An exposed β-strand poses a double chemical problem: its backbone needs hydrogen-bond partners, while the greasy side chains around it need shelter from water. This site on a bacterial chorismate mutase presents both, with methionines and phenylalanines along its strands and charged residues at the rim. Every structure and binding outcome here comes from computational prediction, with nothing measured at the bench.

Target sequence: MKVIRGAITTENTREDIFKDTVILIEEIMRRNGLKKENLISIFFSATKDLTAAYPAEAVRKEMEFDDVPMMCFQEMEVNGSLPKCIRVAIFTNIDEKQEVKHVYLKEAKNLRPDLA

Starting minibinder, 94 residues: GESDFEAAEERLADFLRALIESGASAKASLKIVFDDDYDPEETAELMEEVLMSAFLEALESDGDQPYDTTFEVTFVFNQNGEEKEYTIPFQIFR

In silico complex, binder last:
């Protein structure tokens, strides 16, 4: 089982959270050659300044991931952490030998400058 | 210390498993107390990893659950004789 991680920054509106969550998940799936059948579960976290929507709702409704179990939680507030950030961990059934490509978008690129 | 953390891990995993296996659509809560001086950021990261592992393990048990199950975990840290509470809401989509 391989875990693929990513993050994106957004604005605290339902529309922006939905749009940016979909952008992040689509890019992860594209870079790793994923299909829905490869997804075991998706874990989202969001910083406390993002309260307008659940990222998992965006994926369920906009990408029709009805059969993928998901969990969303609110990150503990930490001084100096990146604000307005959605983070994701995708648990997949892809080949153990496959190279995983983590994806950090927008201001979240600052979390892994070595990958940009 | 460390024994408190291991007990918290087990309680969290058992709680989540029971929640998922019951298929309940009710709000549930769990309170975990750390009596030692734990670093909140480090503790939160470890608890998130515990939750992810527990969720995956519970999915293997083939329980039916509603799409909108909500739960909360309250962490209590005793720092210099003062209790501080942090309540983290979680939402399961299945």
């Amino acid at each position: 089982m391989k875990v693929i991680r990513g993050a994106i920054t957004t604005e605290n509106t339902r529309e922006d959270i939905f749009k940016d969550t979909v952008i992040l998940i689509e890019e992860i799936m594209r870079r790793n050659g994923l299909k829905k059948e490869n997804l075991i579960s998706i874990f989202f976290s969001a910083t406390k300044d993002l309260t307008a929507a659940y990222p998992a709702e965006a994926v369920r409704k906009e990408m029709e991931f009805d059969d993928v179990p998901m969990m969303c939680f609110q990150e503990m507030e930490v001084n100096g952490s990146l604000p307005k950030c959605i983070r994701v961990a995708i648990f997949t059934n892809i080949d153990e030998k496959q190279e995983v490509k983590h994806v950090y978008l927008k201001e979240a690129k600052n979390l892994r400058p070595d990958l940009a | 210390g460390e024994s408190d953390f291991e007990a918290a891990e087990e309680r969290l995993a058992d709680f989540l498993r029971a929640l998922i296996e019951s298929g309940a659509s009710a709000k549930a809560s769990l309170k975990i107390v750390f009596d030692d001086d734990y670093d909140p950021e480090e503790t939160a990261e470890l608890m998130e990893e515990v939750l992810m592992s527990a969720f995956l393990e519970a999915l293997e048990s083939d329980g039916d659950q509603p799409y909108d199950t909500t739960f909360e975990v309250t962490f209590v840290f005793n720092q210099n004789g003062e209790e501080k509470e942090y309540t983290i809401p979680f939402q399961i989509f299945r």

The binder pairs its third strand with the backbone of target Met70, Cys72 and Gln74, and lays its second helix across the neighbouring hydrophobic face. Each design is made from, and compared with, the best so far, called the template.

What happens with L56F in the helix and P89T in the pairing strand?

Result: The design ranks worse, with no reliable placement on the target. In the template, Leu56 rests against target Phe43 and Phe91, and Pro89 forms a backbone hydrogen bond with target Gln74. Phenylalanine may crowd the aromatic patch, or threonine may loosen a backbone that proline holds in shape.

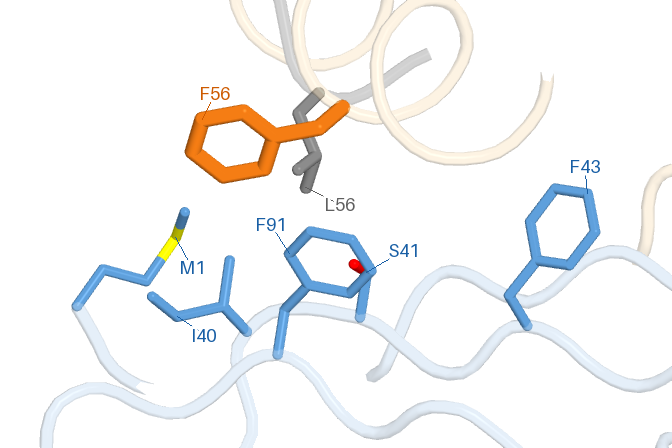
L56F near target Phe43 and Phe91, with the old side chain gray, the new one orange and target residues blue. Only one of the repeated predictions is pictured each time, with dashes for its possible hydrogen bonds; the discussion ignores those that don't recur across predictions.

How does E48A in the helix fare alongside Q91L in the strand?

Result: Computed binding goes down. Binder Glu48 normally touches target Phe73, while binder Gln91 meets target Tyr54 and pairs with the backbone of Cys72. Alanine offers less reach and leucine introduces a branch, but the new pose is too uncertain to show whether either matters.

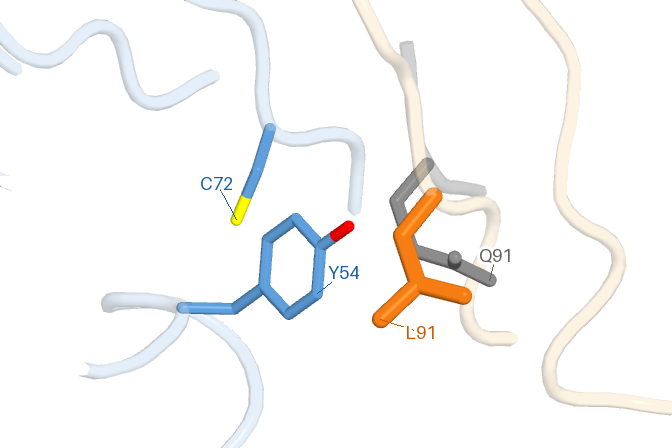
Q91L beside target Tyr54 and Cys72.

What if E48A is paired with L51G?

Result: The pair scores below the template and has no dependable pose. Binder Leu51 has no steady target contact to lose, so glycine may act by weakening the helix. Shortening binder Glu48 beside target Phe73 could also contribute.

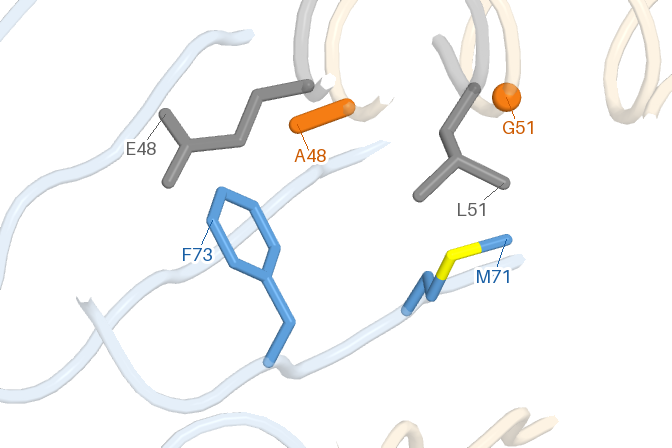
E48A and L51G with target Met71 and Phe73.

What do E48Q and L51M do at those same positions?

Result: The ranking is essentially unchanged, and the template stays. Binder Gln48 still touches target Phe73, suggesting that this contact needs no negative charge. Binder Met51 and Met47 pick up target Met71 and Met76, respectively, while binder Glu41 and Phe93 let go of target Val78 and Cys72. The gains and losses may cancel.

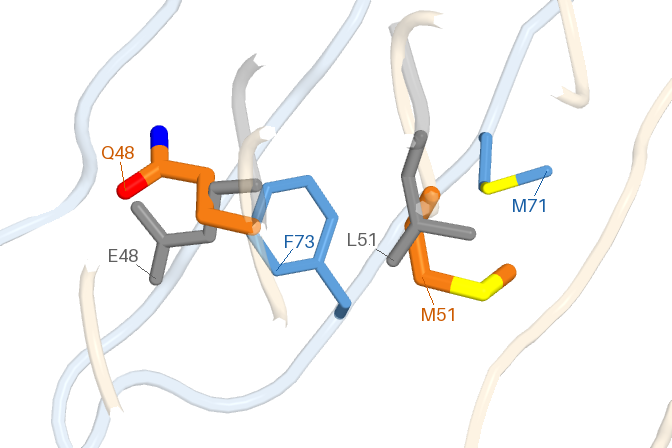
E48Q and L51M with target Met71 and Phe73.

How does the complex respond to F55V and D68L?

Result: The mutations are predicted to destabilize it, leaving no clear binding mode. The template's helical Phe55 spans target Phe43, Pro69, Met70 and Met71, a spread that valine is probably too small to cover. Leucine also cannot reproduce the salt bridge from Asp68, on the binder's second strand, to target Arg60.

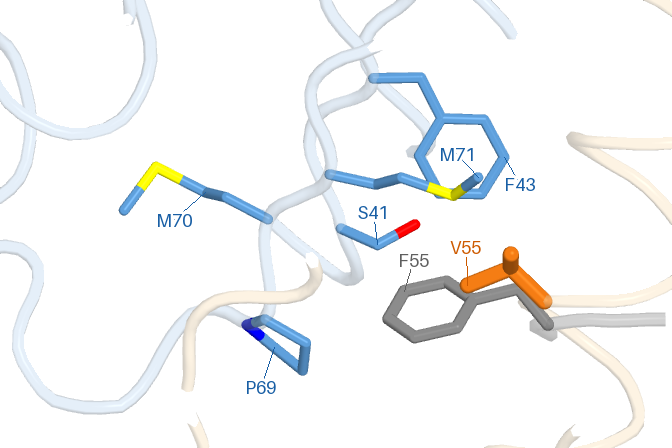
F55V among target Phe43, Pro69, Met70 and Met71.

What comes of combining L59D with P89N?

Result: This design ranks worse, and its position on the target is uncertain. Binder Leu59 makes a nonpolar contact from the helix to target Pro69, where aspartate's charge would probably be costly to bury. The binder also gives up its rigid proline opposite target Gln74.

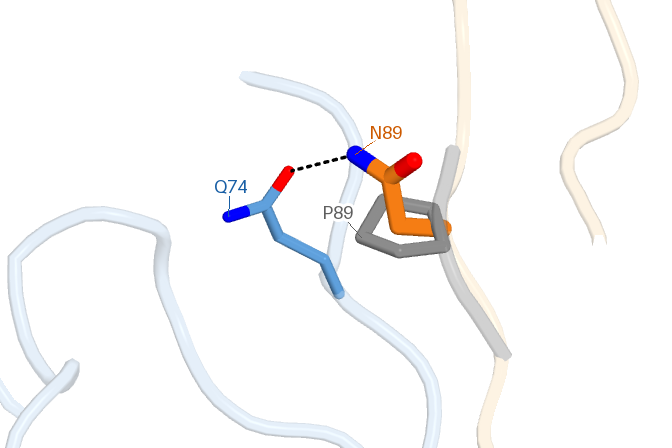
P89N next to target Gln74.

What about two helix mutations, E48P and L56Y?

Result: Computed binding falls, and no convincing pose emerges. Proline lacks the backbone NH that a helix uses, so it may distort the segment facing target Phe73. Tyrosine adds bulk and a hydroxyl where binder Leu56 meets target Phe43 and Phe91. Either could be responsible.

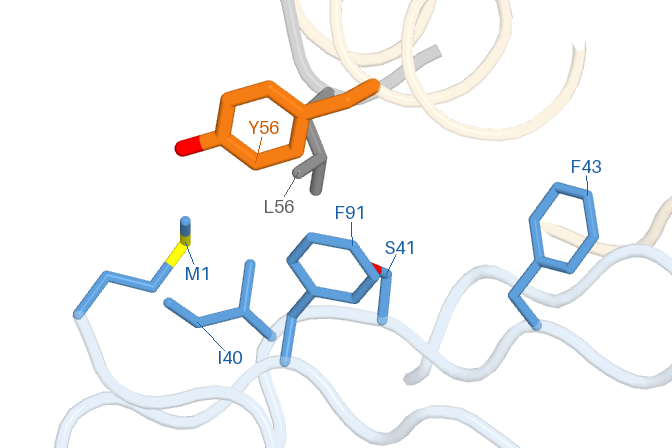
L56Y near target Ser41, Phe43 and Phe91.

Where do L56G and P89D leave the design?

Result: It scores below the template, without a trustworthy pose. Glycine removes the side chain covering target Phe43 and Phe91, and aspartate replaces the proline ring against target Gln74. Both larger and smaller replacements for binder Leu56 have now fared poorly, hinting at a size preference, though none is tested alone.

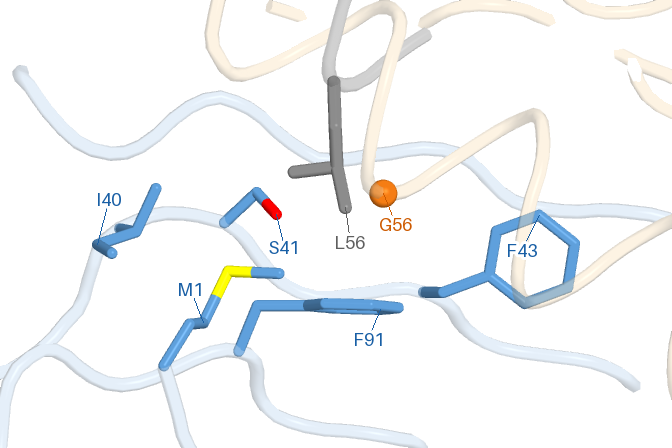
L56G near target Phe43 and Phe91.

What follows from P40S and F55Q in the helix?

Result: The pair is predicted to destabilize the complex, and the new contacts cannot be read reliably. Both mutations make a nonpolar contact residue polar: binder Pro40 lies against target Met76, and binder Phe55 against the patch around target Phe43 and Met71. Poorer hydrophobic burial is a plausible cause.

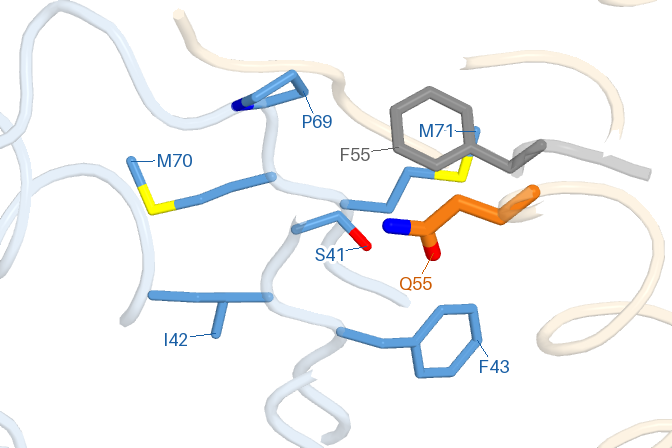
F55Q among target Phe43, Pro69, Met70 and Met71.

What is the effect of two lysines, E48K and R94K?

Result: Computed binding goes up, and this design becomes the template. Binder Lys48 keeps the contact with target Phe73, plausibly through its long hydrocarbon stem. At the binder's C-terminus, Arg94 only grazes target Asp66, and Lys94 merely brushes target Arg60 and Pro69. These contacts do not explain the gain.

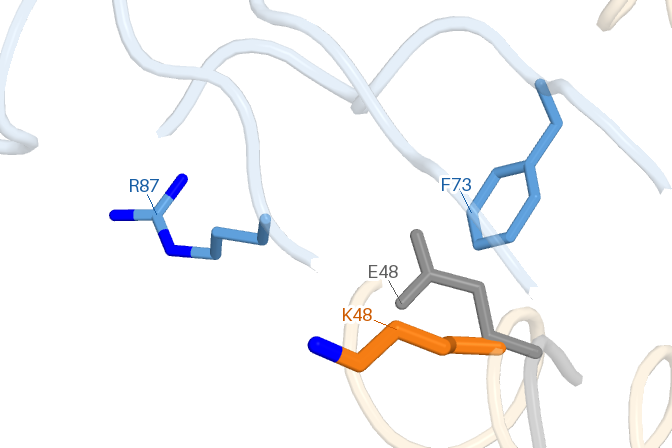
E48K with target Phe73 and Arg87.

How do T70E and F93I, on the binder's second and third strands, compare?

Result: The design ranks better, and both mutations carry forward. Binder Glu70 reaches target Tyr54, where threonine has no steady contact. Binder Ile93 gives up phenylalanine's contacts with target Tyr54, Ala56 and Glu57, but keeps Arg60 and Met70, including the backbone hydrogen bond to the latter.

Elsewhere, binder Lys94 gains target Asp67, and binder Asp68 loses its salt bridge to target Arg60. The new contacts, or isoleucine's liking for β-strands, may outweigh the losses.

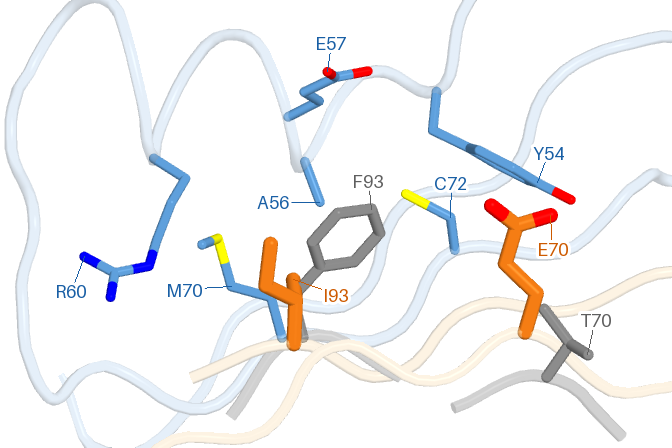
F93I and T70E with target Tyr54, Arg60 and Met70.

What happens with D62R in a loop and I92N in the pairing strand?

Result: Computed binding drops sharply, and the pose becomes unreliable. Binder Asp62 only skims target Pro69, whereas binder Ile92 sits against target Met71. Placing a polar amide against that methionine seems the likelier cause, although the two mutations are not separated.

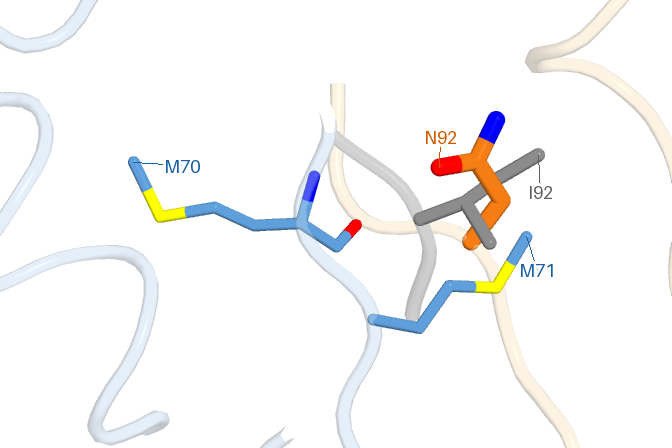
I92N beside target Met70 and Met71.

How does the template take L51Q and P89L?

Result: The design scores far below it, with no settled pose. In this template Leu51 touches target Phe73, a ring that glutamine may suit less well. Opposite target Gln74, polar, charged and now hydrophobic replacements for binder Pro89 have all accompanied losses, suggesting that its backbone constraint matters.

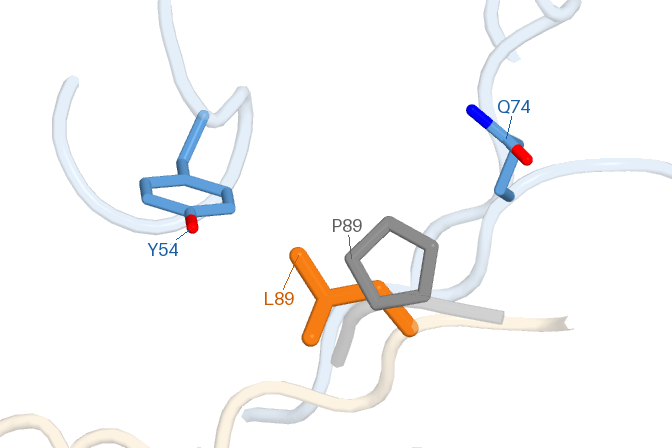
P89L with target Tyr54 and Gln74.

What do A44M and F55Y do in the helix?

Result: They are predicted to destabilize the complex greatly, leaving its geometry uncertain. Methionine may overfill the space between binder Ala44 and target Met76. Tyrosine retains the ring of binder Phe55, but its hydroxyl may lack a partner in the greasy patch around target Phe43.

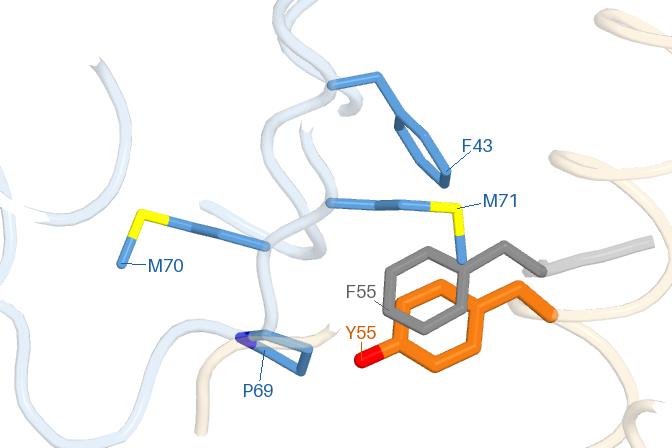
F55Y among target Phe43, Pro69, Met70 and Met71.

What about the strand neighbours F90V and Q91Y?

Result: This design ranks far better and becomes the template. Binder Val90 keeps target Met71 but releases Phe73. Binder Tyr91 retains the target Tyr54 contact and the backbone bond to Cys72, and adds packing against Ala56 and Cys72. Binder Glu70 now also hydrogen-bonds to target Tyr54. The broad tyrosine ring may cover this surface better while valine supports the strand, but the credit belongs to the pair.

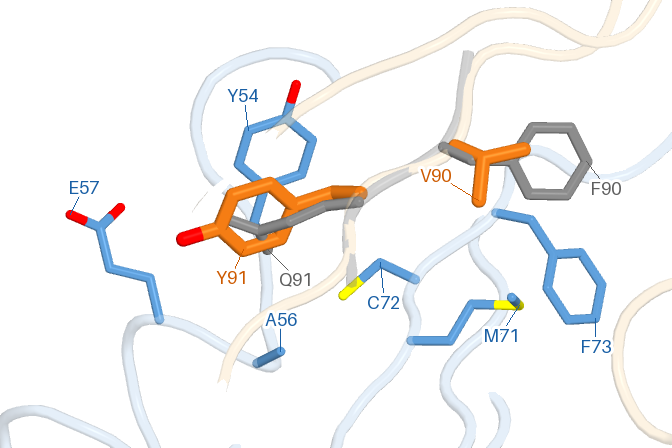
Q91Y and F90V with target Tyr54, Ala56, Met71, Cys72 and Phe73.

How do A44V in the helix and I88L in the strand fare?

Result: Computed binding goes down steeply. Binder Val44 still meets target Met76, but Leu88 touches target Phe73 where isoleucine touches Gln74. Binder Glu41 replaces Met47 against target Met76, and binder Lys94 loses target Asp67 and Pro69. Such scattered changes suggest that even conservative mutations can shift how the binder sits.

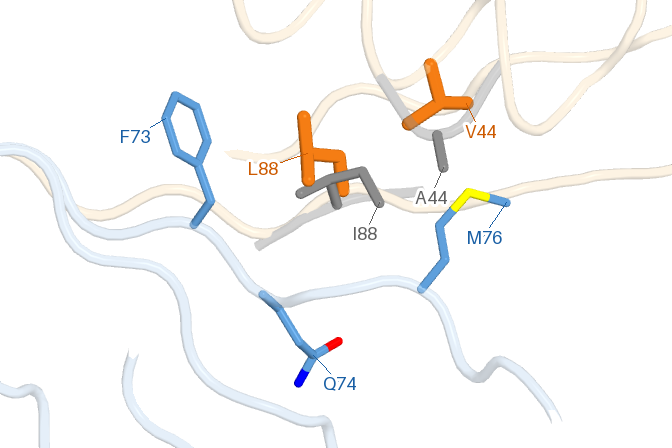
I88L and A44V with target Phe73, Gln74 and Met76.

The best design overall carries E48K, T70E, F90V, Q91Y, F93I and R94K. It ranks far better than the start, and its interface is predicted with confidence.

Final sequence: GESDFEAAEERLADFLRALIESGASAKASLKIVFDDDYDPEETAELMKEVLMSAFLEALESDGDQPYDTEFEVTFVFNQNGEEKEYTIPVYIIK

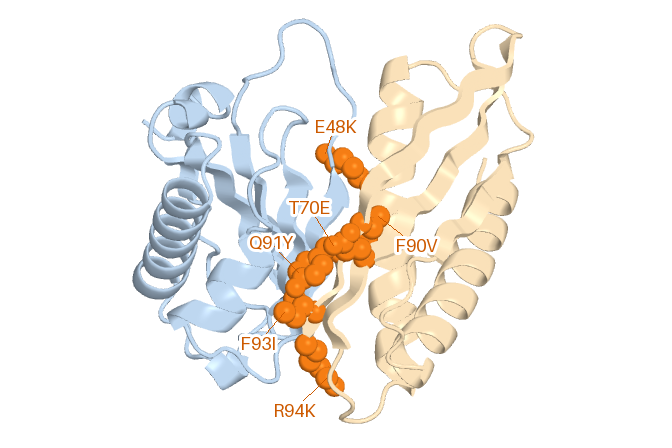
The whole final complex, with the target pale blue, the binder pale orange and side chains that differ from the start as orange spheres.

For this target, the predictions favor a binder strand whose Pro89, Tyr91 and Ile93 pair with the backbone of target Gln74, Cys72 and Met70. They favor β-branched hydrophobic residues, Val90 and Ile92, against target Met71, and the aromatic Tyr91 with the hydrogen-bonding Glu70 at target Tyr54. The salt bridge to target Arg60 appears dispensable.

On the binder's helix, they favor Phe55, Leu56 and Leu59 over the patch formed by target Phe43, Pro69, Met71 and Phe91. Binder Leu51, Met52 and the long Lys48 cover target Phe73, and the small Ala44 sits beside target Met76. The predictions disfavor polar replacements at binder positions 51, 55, 59 and 92, glycine or proline within the helix, resizing Ala44, Phe55 or Leu56, and replacing Ile88 or Pro89. Because every mutation comes with a partner, each of these single-position preferences remains an inference.